Biochemist: The target is inositol monophosphatase from Paenibacillus.

Target sequence: MDQNDDYQYWVVQLGQLYYAGGLGRTSQIEDSFSYEFVSNESLAFPFILDVAATHIAESCGGTVLSRHATLREYSVLSDQNSNYIKSEKEFHAEQLHEIIKTLTTTK

Starting binder: SANPKPGEKLTKKQVKVFRRLEKLFLKLIKARKDPKKSAKLRKAVMKVVIKHGVDPHLVEYLYLEFYEMAKNN

Computed backbone of the complex, before any changes:
């Protein structure tokens, strides 16, 4: 049963949000100002290193939470986050831009 | 689909869905420190999300954007 696997991972919570990653590839200094956060924990960055999660939490003022999952559940979460990070730089930003533009310029 | 393609202008139906979400987010932001009220508003948001198949990423991004706009108000 999937419930018999016990893989530990960590997420960073800030209020009602969870750190989702996404900005560490362009500049190390500017990454602290460009962190991604989500309200849905299933999209959170599932850290396998608690020390890495702690670093992010200290940078944003958040809290590190310990989680347990089966390997299958962790793999789904990891894939979801990976696809989220990869697509976020263009995909959701462009969607969001059009939605915000429309809602702020029309009635 | 309720989810616009990147860079595309919203359809009339999509505008209606995101206008609904906008109204809910503004209420949710104001009620964010009231657990009973915010929980009810969040359930209303989730009802819209589930009914129309809205991408949760957009919901989270929009709430954050409206929060920032309201904060600067």
């Amino acid at each position: 049963m999937d419930q018999n696997d016990d893989y530990q991972y960590w997420v960073v919570q800030l209020g009602q949000l969870y750190y989702a990653g996404g900005l560490g590839r362009t500049s190390q200094i500017e990454d602290s100002f460009s962190y991604e956060f989500v309200s849905n924990e299933s999209l959170a960055f599932p850290f396998i290193l608690d020390v890495a999660a702690t670093h992010i939490a200290e940078s944003c003022g958040g809290t590190v939470l310990s989680r347990h999952a089966t390997l299958r559940e962790y793999s789904v979460l990891s894939d979801q986050n990976s696809n989220y990070i990869k697509s976020e730089k263009e995909f959701h930003a462009e969607q969001l831009h059009e939605i915000i533009k429309t809602l702020t310029t029309t009635k | 689909s309720a989810n616009p393609k990147p860079g595309e202008k919203l359809t009339k139906k999509q505008v209606k869905v995101f206008r609904r979400l906008e109204k809910l987010f503004l209420k949710l932001i104001k009620a964010r420190k009231d657990p009973k009220k915010s929980a009810k508003l969040r359930k209303a948001v989730m009802k819209v999300v589930i009914k129309h198949g809205v991408d949760p990423h957009l919901v989270e991004y929009l709430y954050l954007e409206f929060y920032e706009m309201a904060k600067n108000n």

Structural biologist: All structures and effects on binding here are a prediction model's estimates, not measurements.

Biochemist: Suppose we change L to R at binder position 58. What happens to binding?

Structural biologist: It is predicted to weaken. Neither version docks reliably, so contacts cannot explain why. The starting design remains the current lead.

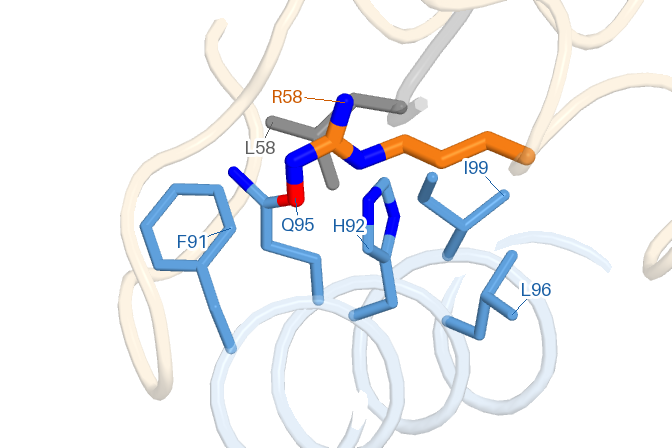
L to R at position 58 near target H92, Q95 and L96, with the old side chain gray, the new orange and target residues blue. Only one of the repeated predictions is pictured each time, with dashes for its possible hydrogen bonds; some don't hold up in repeat predictions, and the text doesn't count them.

Biochemist: Does H to V at position 57 make a weaker binder?

Structural biologist: No, predicted binding is about the same. With either residue in this third-helix position, the binder's placement is uncertain. Histidine stays.

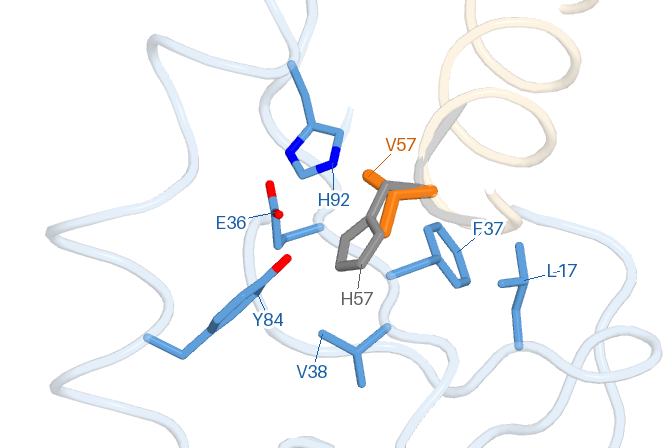
H to V at position 57, with the old binder overlaid on the new pose near target F37, Y84 and H92.

Biochemist: Will the target be bound less tightly after L to K at position 10?

Structural biologist: Yes, less tightly, by prediction. This adds a charge to a loop, but there is still no dependable pose to interpret. Leucine stays.

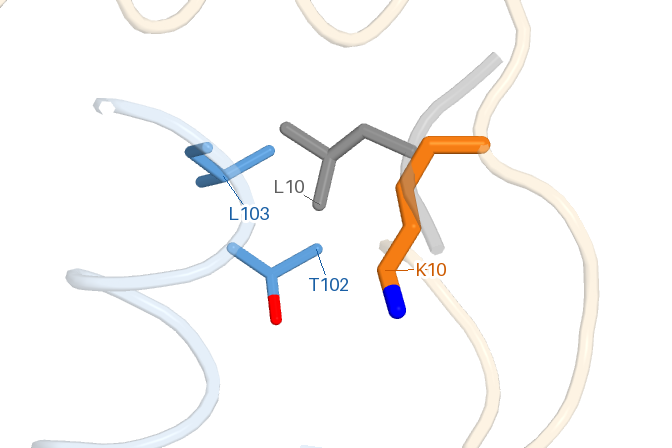
L to K at position 10, with the old binder overlaid on the new pose near target T102 and L103.

Biochemist: Suppose we introduce M to N at position 46. What happens?

Structural biologist: Predicted binding improves. The binder now takes a credible pose, with this second-helix asparagine against target V51. A shorter, polar side chain may fit better there, though methionine's contacts are unknown. This candidate becomes the current lead.

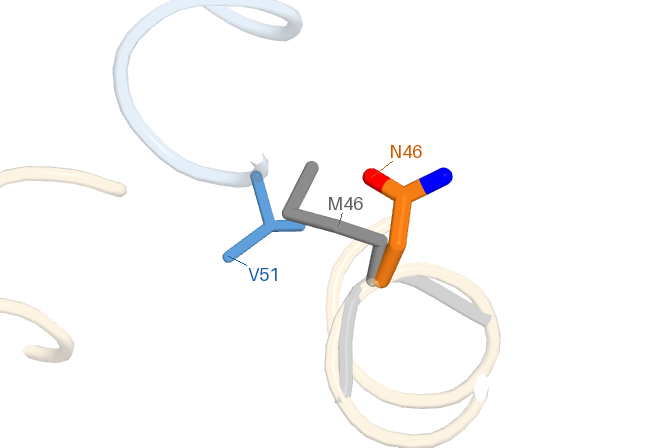
M to N at position 46, with the old binder overlaid on the new pose near target V51.

Biochemist: Does D to A at position 55 weaken binding?

Structural biologist: Yes, in the model. The loop aspartate only grazes target R25 and H92, yet with alanine the docking becomes uncertain. Aspartate may complement the arginine's charge or stabilize the start of the binder's third helix. It stays.

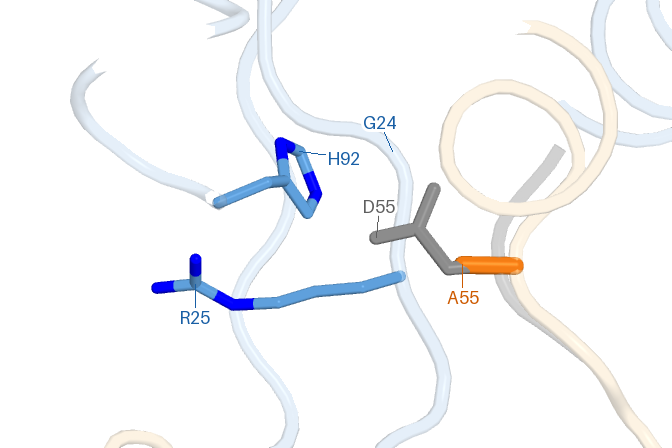
D to A at position 55, overlaid on the earlier pose near target R25 and H92.

Biochemist: Will the target be held less tightly after E to Y at position 60?

Structural biologist: Yes, that is the prediction. The third-helix glutamate lies against target F47 and I48 and hydrogen-bonds to the I48 backbone. Tyrosine leaves no reliable pose, perhaps because its bulky ring cannot reproduce that bond. Glutamate stays.

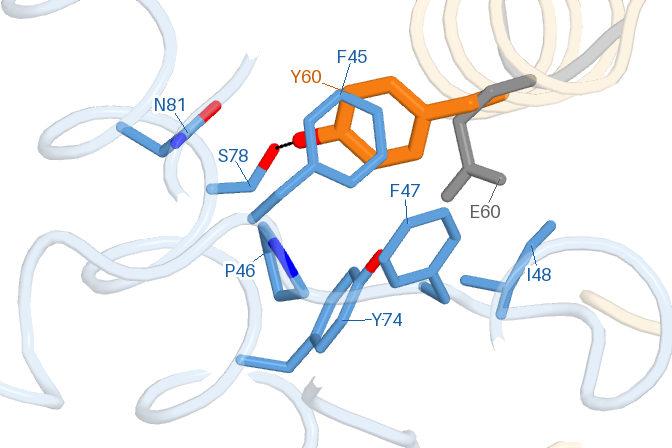
E to Y at position 60, near target F47 and I48.

Biochemist: Suppose we change Y to W at position 67. How does binding respond?

Structural biologist: It is predicted to improve greatly. Tyrosine has no consistent target contact, whereas tryptophan reaches from the third helix to target Y7. Binder H57 also gains a hydrogen bond to target H55. The larger ring plausibly spans a gap and steadies the helix. This candidate is now the current lead.

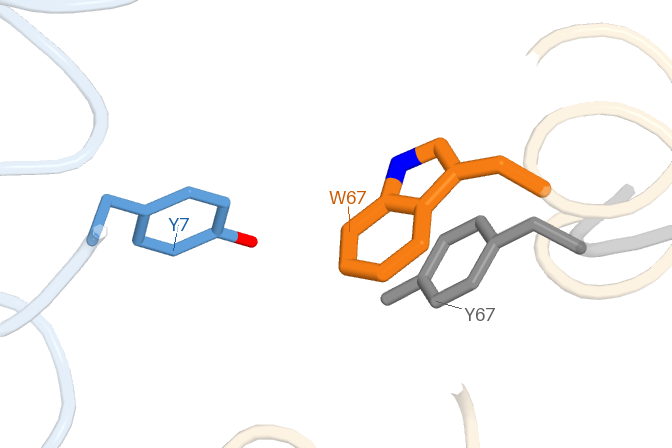
Y to W at position 67, near target Y7.

Biochemist: Does Y to D at position 61 make a weaker binder?

Structural biologist: Yes, far weaker, as modelled. The third-helix tyrosine rests against target E88, K89 and L96, and aspartate leaves the placement unresolved. It probably removes useful packing while bringing negative charge near target E88. Tyrosine stays.

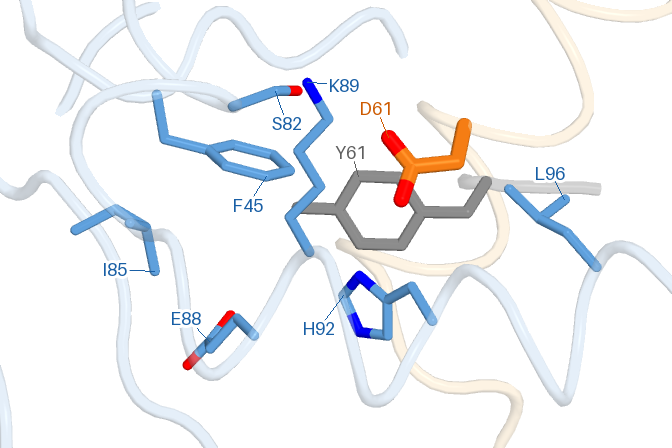
Y to D at position 61, near target E88, K89 and L96.

Biochemist: Will binding be looser after L to A at position 10?

Structural biologist: Yes, it is expected to be. In the current lead, leucine meets target E98 and I99, which alanine seems too short to reach consistently. Elsewhere, binder K33 gains a salt bridge to target D5, but binder H57 loses its hydrogen bond to target H55. Leucine stays.

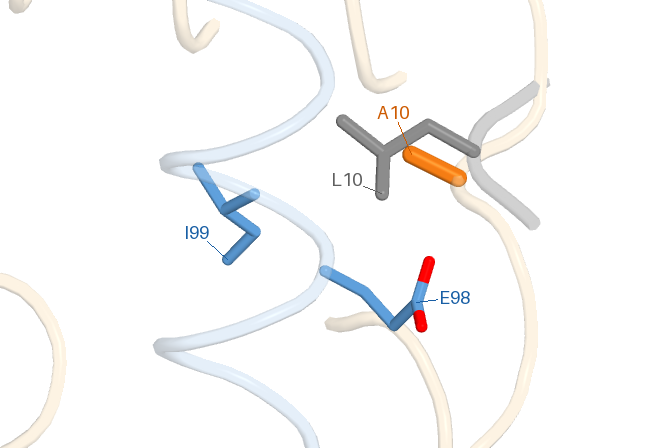
L to A at position 10, near target E98 and I99.

Biochemist: Suppose we introduce P to Y at position 56. What follows?

Structural biologist: Predicted binding falls sharply. Proline, at the start of the third helix, touches target V51, A52 and H55. Tyrosine trades V51 for target R25, and binder V49 loses V51 too. Other contacts appear, but the large ring may shift the binder off this hydrophobic spot. Proline stays.

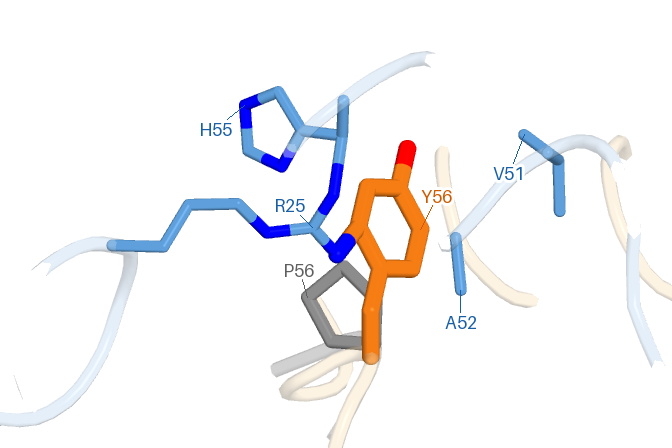
P to Y at position 56, near target R25, V51, A52 and H55.

Biochemist: Does E to V at position 65 weaken binding?

Structural biologist: Yes, the predicted loss is large. Both residues touch target I100 from the third helix, but valine cannot keep glutamate's salt bridge to target K89. Binder Y61 also loses K89, and more distant contacts rearrange, so the bridge may be only part of the cause. Glutamate stays.

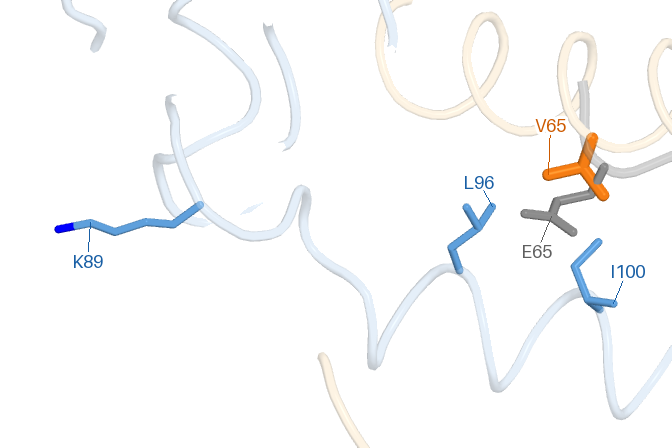
E to V at position 65, near target K89, L96 and I100.

Biochemist: Will the target be bound less tightly after N to K at position 46?

Structural biologist: Yes, far less tightly in the model. Asparagine in the current lead touches target V51 and hydrogen-bonds to target D50. Lysine could in principle pair with that aspartate, yet it gives no trustworthy pose. Like methionine, it may be too long. Asparagine stays.

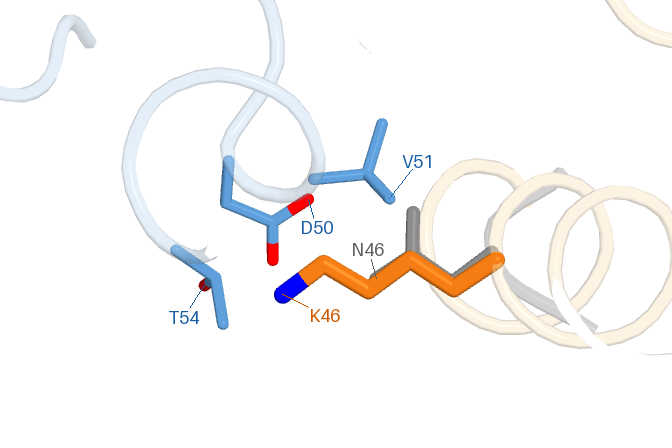
N to K at position 46, overlaid on the earlier pose near target D50 and V51.

Biochemist: Suppose we change F to Y at position 66. What happens to binding?

Structural biologist: It is predicted to improve. Local contacts don't explain this, since phenylalanine sits against target L103 from the third helix and tyrosine only brushes it. Elsewhere, binder R42 gains contact with target D50, and binder K71 with target L71. Meanwhile, binder N46 loses its hydrogen bond to target D50, and binder E65 its salt bridge to target K89. This candidate becomes the current lead.

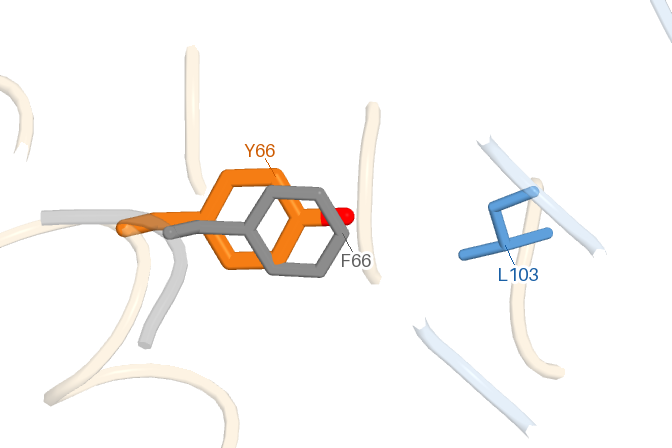
F to Y at position 66, near target L103.

Biochemist: Does L to H at position 10 make a weaker binder?

Structural biologist: Yes, by prediction. Leucine now contacts target E98, I99 and T102. Histidine keeps E98 and I99 and hydrogen-bonds to T102, apparently a poor exchange. Together with lysine and alanine, this suggests the loop needs a sizeable hydrophobic side chain here. Leucine stays.

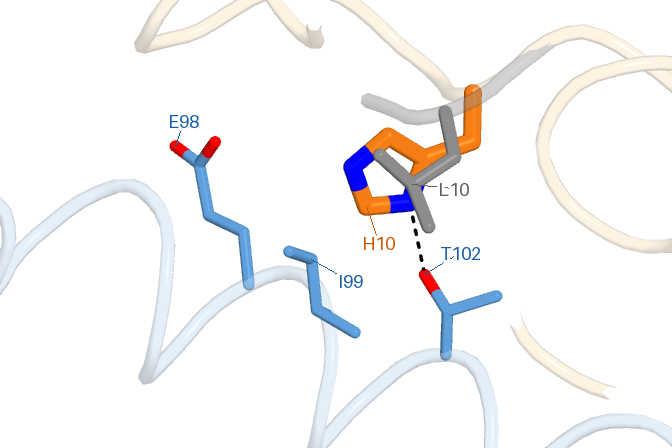
L to H at position 10, near target E98, I99 and T102.

Biochemist: Will the hold be looser after V to L at position 59?

Structural biologist: Yes, the predicted hold is looser. The third-helix valine skims target L49 and V51, while leucine presses against them and A52. However, binder R42 loses its hydrogen bond to target Q8 and its contact with target W10. The added bulk may displace the binder's second helix. Valine stays.

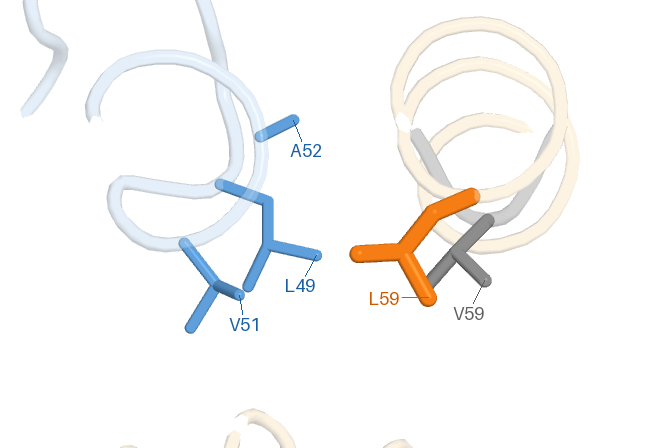
V to L at position 59, near target L49, V51 and A52.

Biochemist: Suppose we introduce P to H at position 6. What happens?

Structural biologist: Little change is predicted. The loop proline lies against target E94 and Q95. Histidine gives up Q95 but adds a hydrogen bond to E94, perhaps an even trade. Proline stays.

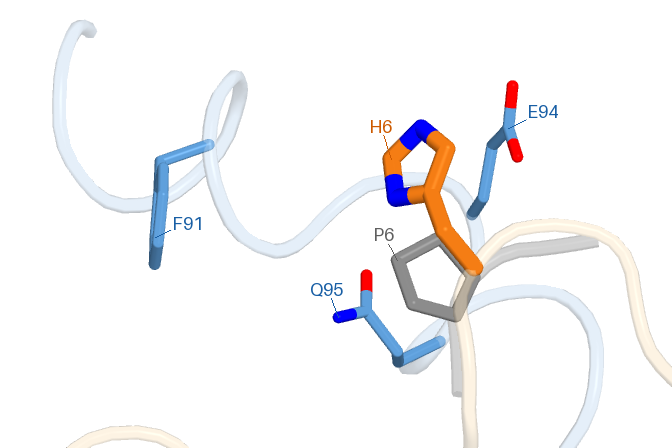
P to H at position 6, near target F91, E94 and Q95.

Biochemist: Which design comes out best overall?

Structural biologist: The one combining M to N at position 46, Y to W at position 67 and F to Y at position 66. It has a confidently modelled interface and is predicted to bind far better than the start.

Final binder: SANPKPGEKLTKKQVKVFRRLEKLFLKLIKARKDPKKSAKLRKAVNKVVIKHGVDPHLVEYLYLEYWEMAKNN

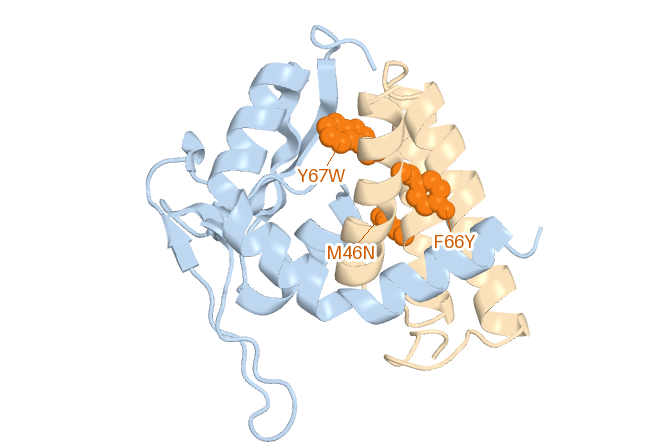
The whole final complex, with the target pale blue, the binder pale orange and side chains that differ from the start as orange spheres.

Biochemist: What does this target want from a binder?

Structural biologist: The predictions favor an interface built around the binder's third helix. It carries a large aromatic at 67 against target Y7, I48, L71 and Y74, glutamate at 60 bonding to the target backbone at I48 and L49, and tyrosine at 61 against target E88, K89 and L96. Leucine at 58, glutamate at 65 and tyrosine at 66 are also preferred, for less certain reasons. Outside that helix, they favor hydrophobic leucine at 10, compact, polar asparagine at 46 and aspartate at 55.

They disfavor long side chains at 46, extra bulk at 56 or 59, and small or polar replacements at 10. Above all, they favor compact residues around target V51, where adding contact can cost interactions elsewhere.